Mutational analysis of a nanobody designed against a TF-B3 domain-containing protein

Target, a TF-B3 domain-containing protein from Malvaceae: MELCSKILKRTDVEVRLSFPTATMRKHFRLDQEGGKSVDFKVTDKYAKVWPFRLYTRNNGHPKPVLTKGWINFVKKNKLRVGDKVIFFVHENGDQLGIRVQRNIKLLGQEHWAEYM

Starting nanobody (VHH, 113 residues): DVQLQASGGGSVQAGGSLRLSCVASQNISSFLSVGWYRQVPGSQRERVALIGDGREMYAGSVEGRFTISRDNAKNSIYLQMNNLKPEDSAVYYCRAFTLTSYWGQGTQVTVSS

Structure prediction before any mutation:
């Protein structure tokens, strides 16, 4: 089950990953977890586990961000602006997954290809 | 903080039925998945059944015999267990999943041959 996706912008590649608040609240119950940060793990298609920290400020319009582990993931996997990152729940329902798609042109048409 | 309280375990003869209940302290419709796991001493906790995004999934060993359900108005998750076998004897735990897992305290199910 896909939870959310984002096409990476410059800040997402260089600093941290940010999400629309409504998407994260719908799927992650951040306001009921009571804290500013939550550590969690995702598994990529190579079965490698990546630890992330989700941080949500308790002010005005809080925007959830991945502040720890994200830039290491970007660098190790050579992600770039324009890549689509997808967070999902594995079909067995007890693990979070991550996959990345890259836009390519084939025969003059744009396609999303699985990058990782 | 999420609290889960499991109940409905007990002793039953093989071929019998039990219904497990789990009451959550928060709205269960907001979790990514809810489900039931079981554990016998000396083994790892194994997945029995779960509900996520309108889908029900079962372990192969219980498919056709067990039914998971939920009642959002009562913040409750249920496991109907029919045609019970001695191999089904375990402590059963309910689970609610978001970024992390929240577990009930467990309820013992014992099936005599």
């Amino acid at each position: 089950m896909e939870l959310c996706s984002k096409i990476l912008k410059r800040t997402d590649v260089e600093v941290r990953l940010s999400f629309p608040t409504a998407t994260m609240r719908k799927h992650f119950r951040l306001d009921q977890e009571g804290g500013k940060s939550v550590d969690f793990k995702v598994t990529d298609k190579y079965a490698k586990v990546w630890p992330f920290r989700l941080y949500t400020r308790n002010n005005g319009h809080p925007k959830p961000v991945l502040t720890k582990g994200w830039i290491n993931f970007v660098k190790k996997n050579k992600l770039r602006v324009g890549d689509k990152v997808i967070f999902f729940v594995h079909e067995n329902g007890d693990q979070l997954g991550i996959r990345v798609q890259r836009n390519i042109k084939l025969l003059g048409q744009e396609h999303w290809a699985e990058y990782m | 903080d999420v609290q889960l309280q499991a109940s409905g375990g007990g002793s039953v003869q093989a071929g019998g039925s039990l219904r497990l209940s789990c009451v959550a302290s928060q709205n269960i419709s907001s979790f990514l998945s809810v489900g039931w796991y079981r554990q016998v001493p000396g083994s790892q906790r194994e997945r029995v059944a779960l509900i996520g995004d309108g889908r029900e999934m079962y372990a192969g060993s219980v498919e056709g015999r067990f039914t998971i359900s939920r009642d959002n108005a009562k913040n409750s998750i249920y496991l109907q267990m029919n045609n019970l076998k001695p191999e089904d004897s375990a402590v059963y735990y309910c689970r609610a999943f978001t970024l992390t897992s929240y577990w009930g305290q467990g309820t013992q199910v014992t099936v005599s041959s």

The site on the target combined a largely nonpolar surface (Met1, Leu3, His27, Phe28, Val38, Phe40, Val89 and Leu96) with a polar loop running from His90 to Gln95. In the starting design, the binder's Leu32 in CDR1 and Leu99 in CDR3 rested on the nonpolar surface, while its Ser33, Arg47 and Arg95 made polar contacts with the loop. Residues are numbered sequentially along each chain, without an antibody numbering scheme. All structures and binding outcomes were computed, and no affinity was measured. Each variant was compared with the reference, the best design up to that point.

1. The first variant combined L32I in CDR1 with F97N in CDR3. Leu32 had lain against the target's Leu3, His27, Phe28 and Val89, and Phe97 against its Asp94, Gln95 and Leu96. The variant underperformed in silico, and the starting design remained the reference. The modelled complex was too uncertain for new contacts to be assigned. The altered branching at position 32, the loss of nonpolar surface at 97, or both could have been responsible.

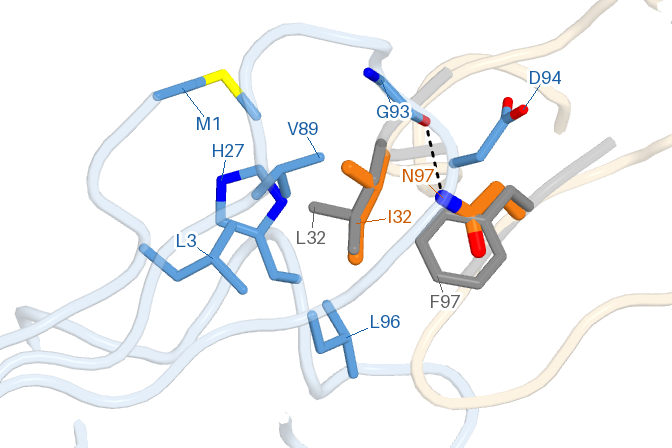
L32I and F97N near target Leu3, His27, Val89, Asp94 and Leu96, with old side chains in gray, new ones in orange and target residues in blue. Only one of the repeated predictions is pictured each time, with dashes for its possible hydrogen bonds; the description keeps to bonds found in a majority of the models.

2. S30R replaced a CDR1 serine that touched and hydrogen-bonded to the target's Arg29. Predicted affinity was essentially unchanged, and the mutation was not retained. Arg30 placed its positive charge close to that of Arg29, apparently at little cost, perhaps because both side chains are long and flexible.

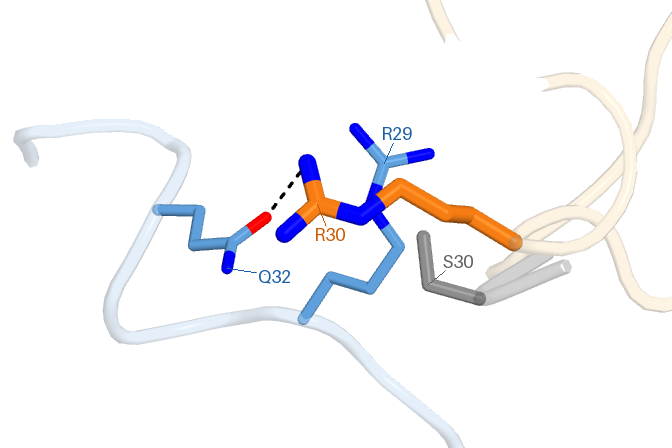
S30R beside target Arg29 and Gln32.

3. F97L exchanged the aromatic ring lying on the target's Asp94, Gln95 and Leu96 for a smaller aliphatic group. Predicted affinity rose, and this variant became the reference. Leu97 contacted only Asp94, and the binder's Ser30 lost its hydrogen bond to target Arg29, so the contacts did not explain the gain. A compact nonpolar side chain may simply have fitted more easily beside the loop.

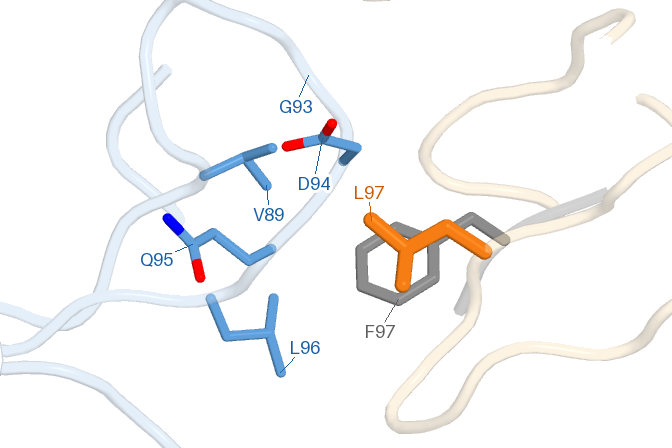
F97L with target Val89, Asp94, Gln95 and Leu96.

4. S29D introduced a negative charge in CDR1, where the binder's Ser29 had no persistent contact with the target. The variant scored level with the reference and was set aside. Asp29 also found no lasting partner, which suggests that the position lay outside the interface.

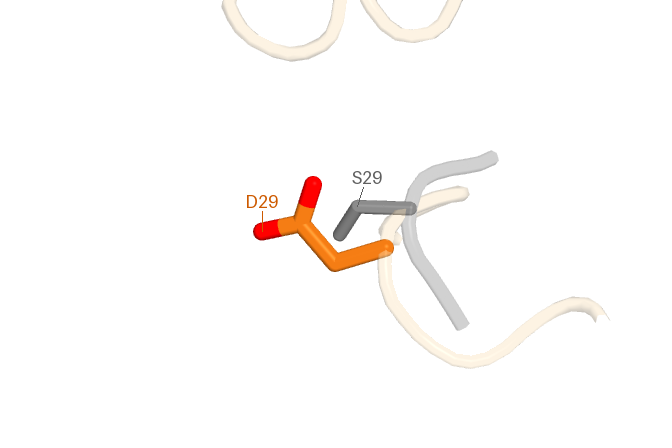
S29D, with no target residue near enough to be drawn.

5. L32S put a small polar residue in place of the leucine that, in the current reference, contacted the target's Leu3, His27 and Val89. The mutation was predicted to weaken binding severely and was discarded. The binder could no longer be placed reliably on the target. Serine was probably too short and too polar to cover this mostly hydrophobic patch.

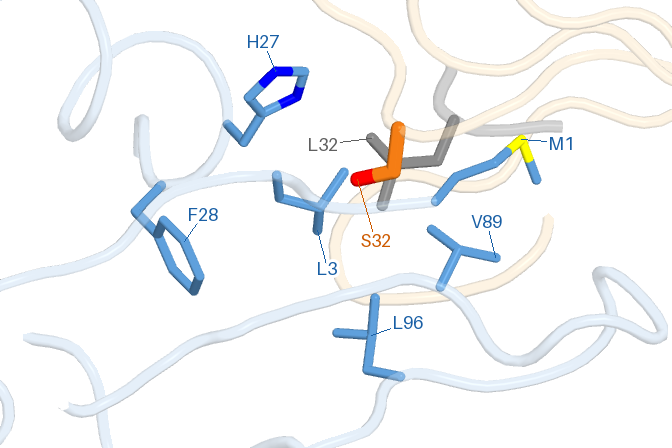
L32S among target Met1, Leu3, His27, Phe28, Val89 and Leu96.

6. L97E substituted glutamate for the CDR3 leucine resting on target Asp94. Predicted affinity fell sharply, so Leu97 was kept. No dependable binding geometry emerged. A likely cause was repulsion between the new carboxylate and Asp94, together with the cost of removing water from a charged group at the interface.

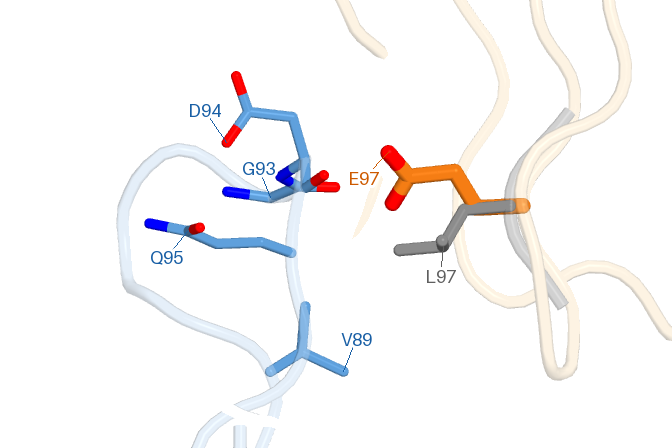
L97E overlaid on the earlier design's pose, with target Val89, Gly93, Asp94 and Gln95.

7. G52F added an aromatic side chain in CDR2, where glycine had made no consistent target contact. This variant outperformed the reference in silico and replaced it. Phe52 lay against the target's Met1, Val89, Glu91 and Gly93, although the binder's Met57 lost contact with target Asn92. The ring probably helped by covering unused surface where the nonpolar patch meets the loop.

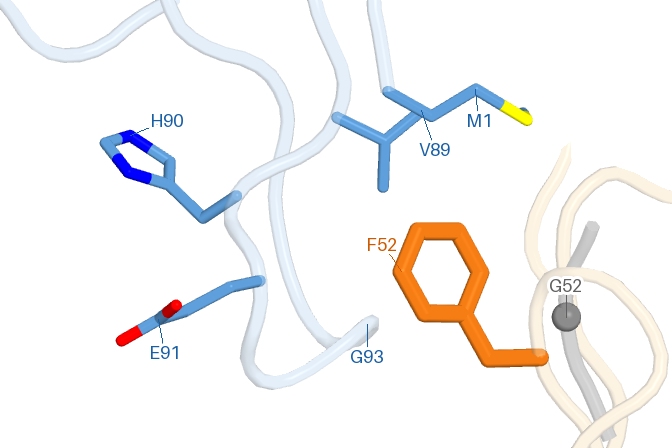
G52F with target Met1, Val89, His90, Glu91 and Gly93.

8. R55K exchanged one basic residue for another in CDR2, where Arg55 only grazed target Glu91. The score did not separate the two designs, and the reference stood. Lys55 had no stable target contact, so the marginal interaction with Glu91 had presumably contributed little.

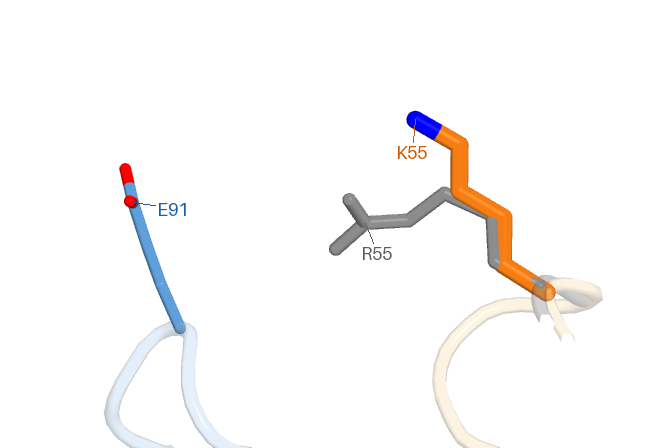
R55K near target Glu91.

9. L32Y in CDR1 was paired with T100S in CDR3. At this stage Leu32 contacted the target's Leu3 and Val89, and Thr100 brushed its Asp39. The pair was superior by the score, and both mutations entered the reference. Tyr32 spread across the target's Met1, Leu3, His27, Val89 and Leu96 and hydrogen-bonded to the His27 backbone. Ser100 made only glancing contact with target Glu33, Val38 and Asp39, and the binder's Arg95 lost its packing against Asp94. Tyrosine, with a broad ring and a hydroxyl able to bond to backbone, seemed the likelier source of the gain, but neither mutation was tested alone.

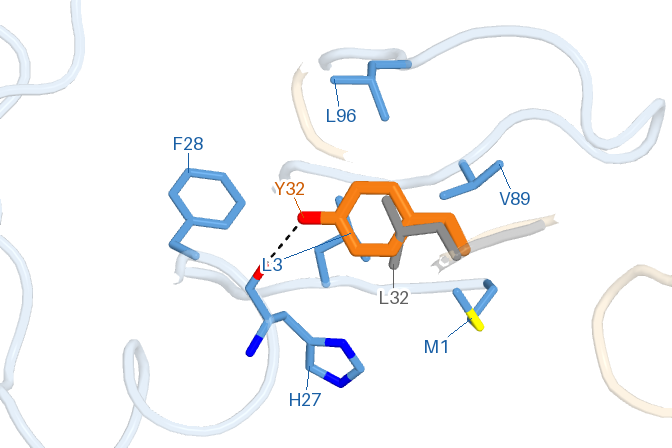
L32Y among target Met1, Leu3, His27, Phe28, Val89 and Leu96.

10. Y32A and T98H were introduced together. Tyr32 had covered the patch around target Leu3 and Val89 and bonded to the His27 backbone, while Thr98 in CDR3 had hydrogen-bonded to target Glu33. The variant underperformed in silico by a wide margin, and neither mutation was kept. Ala32 scarcely reached the target's Met1 and Val89. His98 contacted target His27 and Arg29 and bonded to the His27 backbone, and packing against Asp94 shifted from the binder's Arg47 to Arg95. Uncovering the nonpolar patch would fit the result for L32S, although the loss of the Thr98 bond to Glu33 may also have mattered.

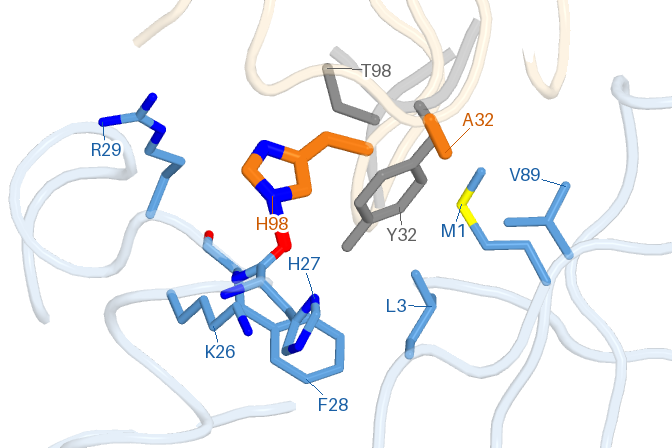
Y32A and T98H with target Met1, Leu3, His27, Arg29 and Val89.

11. S30R was tested again, now in a reference whose Ser30 hydrogen-bonded to target Gln32. Predicted affinity held steady, and serine was retained. Arg30 lay against target Arg29, while the binder's Tyr32 gained contacts with target Phe28 and Arg29 and a bond to the Phe28 backbone. These additions may have been offset by the lost Gln32 bond and the proximity of like charges.

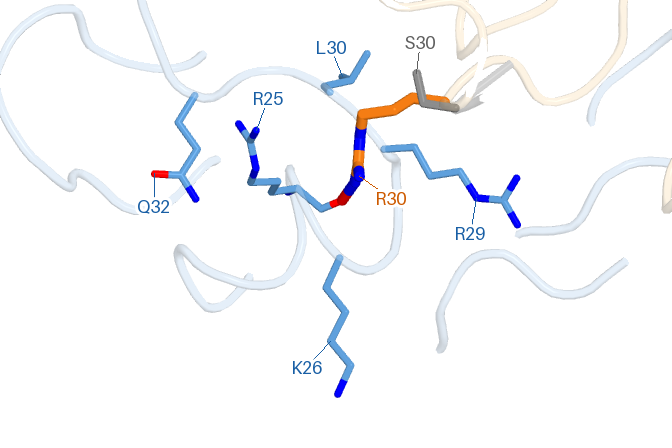
S30R near target Arg25, Lys26, Arg29, Leu30 and Gln32.

12. F52Y added a hydroxyl to the ring that contacted the target's Met1, Val89, His90, Glu91 and Gly93. The variant matched the reference in silico and was not adopted. Tyr52 preserved those contacts and hydrogen-bonded to the backbones of Met1, Val89 and His90, and the binder's Arg95 regained packing against Asp94. The new bonds may only have repaid the cost of taking the hydroxyl out of water, leaving the ring as the useful feature.

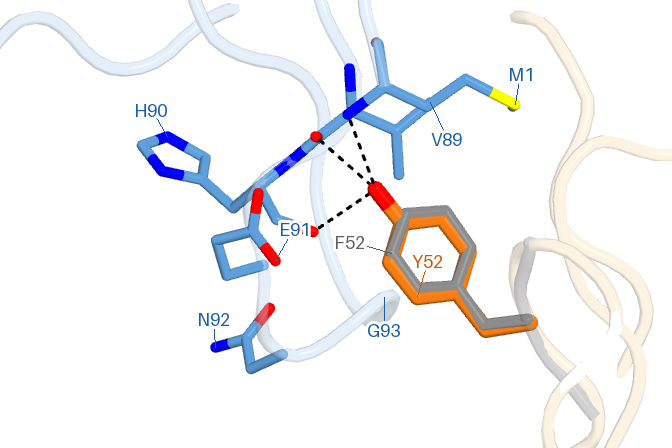
F52Y with target Met1 and the stretch from Val89 to Gly93.

13. L50H placed an imidazole in CDR2 where leucine sat against target Gly93. The mutation was predicted to weaken binding, and Leu50 stayed. His50 made only faint contact with target Asn92, and the binder's Arg47 lost its packing against Asp94. Elsewhere, the binder's Tyr32 and Ser100 gained bonds to the backbones of target Phe28 and Asp39, respectively, and its Arg95 packed against Asp94, without making up the difference. Because glycine has no side chain, its backbone can be approached closely, and leucine probably fitted there better than a rigid polar ring.

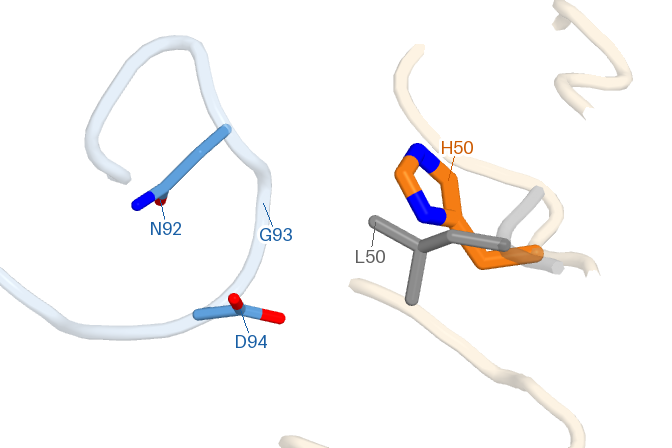
L50H beside target Asn92, Gly93 and Asp94.

14. S100I enlarged a CDR3 residue that lightly touched the target's Glu33, Val38 and Asp39. No clear change in predicted affinity followed, and the reference was kept. Ile100 reached target Phe40, and the binder's Arg95 gained packing against Asp94. Position 100 appeared to lie at the rim, where added nonpolar contact brought little benefit.

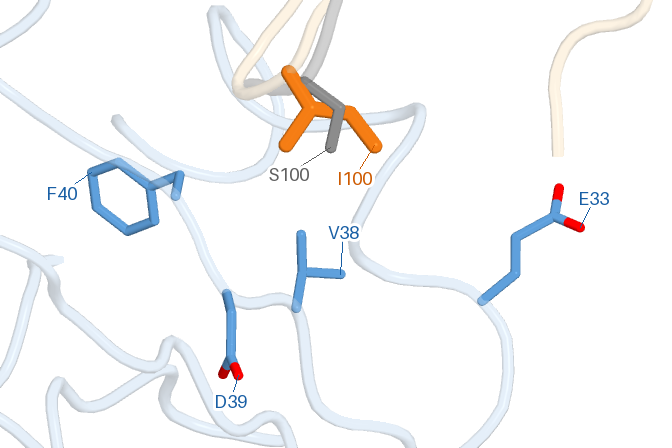
S100I with target Glu33, Val38, Asp39 and Phe40.

15. T98I replaced the threonine that hydrogen-bonded to target Glu33 with a similarly branched nonpolar residue. The variant was inferior by the score and was dropped. Ile98 only skimmed the target's Phe28, Arg29 and Leu96, and target Asp94 lost its packing with the binder's Leu97 while gaining it with Arg95. The likely cost was the removal of a hydroxyl partner for Glu33 with no close hydrophobic fit in return.

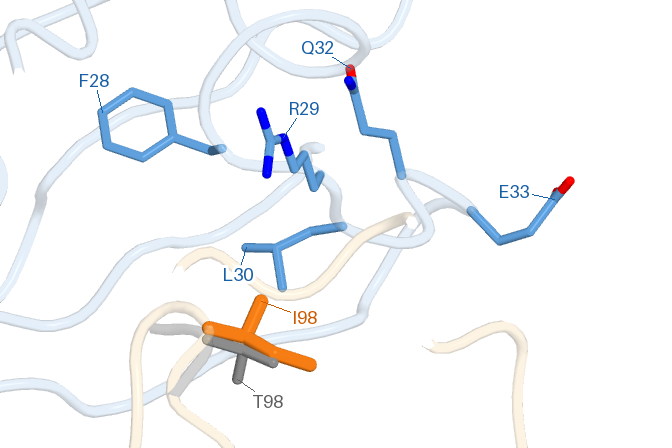
T98I near target Phe28, Arg29, Leu30, Gln32 and Glu33.

16. L97N was combined with S100Y. Leu97 had rested on the target's Asp94 and Gln95, and Ser100 had been in light contact with its Glu33, Val38 and Asp39. Predicted affinity fell, leaving the reference unchanged. Asn97 made little contact with target Gly93 and Asp94, and Tyr100 merely brushed Asp39. The binder's Tyr32 also lost its Leu3 contact and His27 bond, and its Arg47 lost packing against Asp94. A poor fit of polar residues at 97 would agree with the earlier variants, but an effect of Tyr100 could not be excluded.

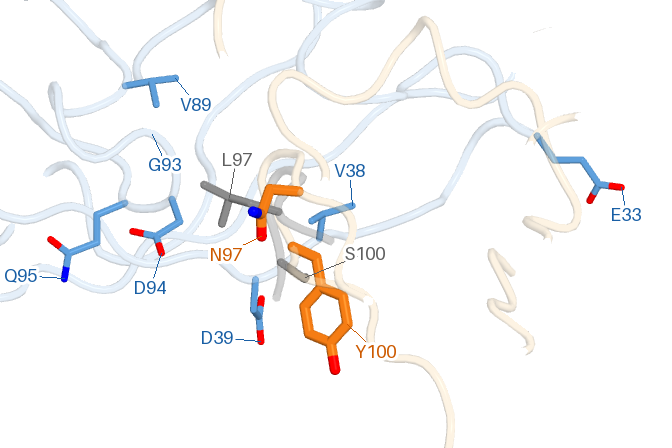
L97N and S100Y with target Glu33, Val38, Asp39, Gly93, Asp94 and Gln95.

The best design overall was variant 9, which carried L32Y, G52F, F97L and T100S: DVQLQASGGGSVQAGGSLRLSCVASQNISSFYSVGWYRQVPGSQRERVALIFDGREMYAGSVEGRFTISRDNAKNSIYLQMNNLKPEDSAVYYCRALTLSSYWGQGTQVTVSS

It far outperformed the starting design in silico, although its interface was predicted with only moderate confidence.

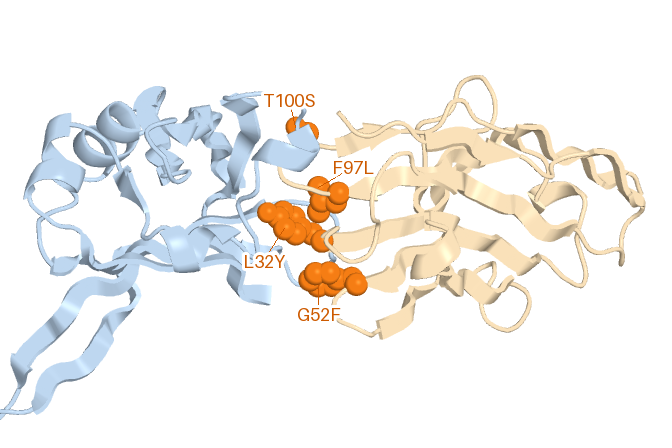
The final complex, with the target in pale blue, the binder in pale orange and the side chains that differ from the start as orange spheres.

The predictions favored a binder that covered the target's nonpolar surface around Met1, Leu3 and Val89 with large side chains. At binder position 32 this meant leucine or, in the best design, tyrosine, and at 52 an aromatic ring, with phenylalanine and tyrosine about equal. Leucine was preferred at 50 and 97, against the target loop at Gly93 and Asp94, and threonine at 98 supplied a hydrogen bond to target Glu33. Other contacts were present in the final model but were never tested by mutation. The binder's Arg47 and Arg95 formed salt bridges with target Asp94, its Tyr37 and Ser33 hydrogen-bonded to the same loop, and its Leu99 lay on target Phe28, Val38 and Phe40.

The predictions disfavored small residues at binder position 32, an acid and probably other polar residues at 97, histidine at 50 and isoleucine at 98. The single mutations tried at binder positions 29, 30, 55 and 100 made little difference, and additional hydrogen bonds or contacts did not by themselves ensure a higher predicted affinity.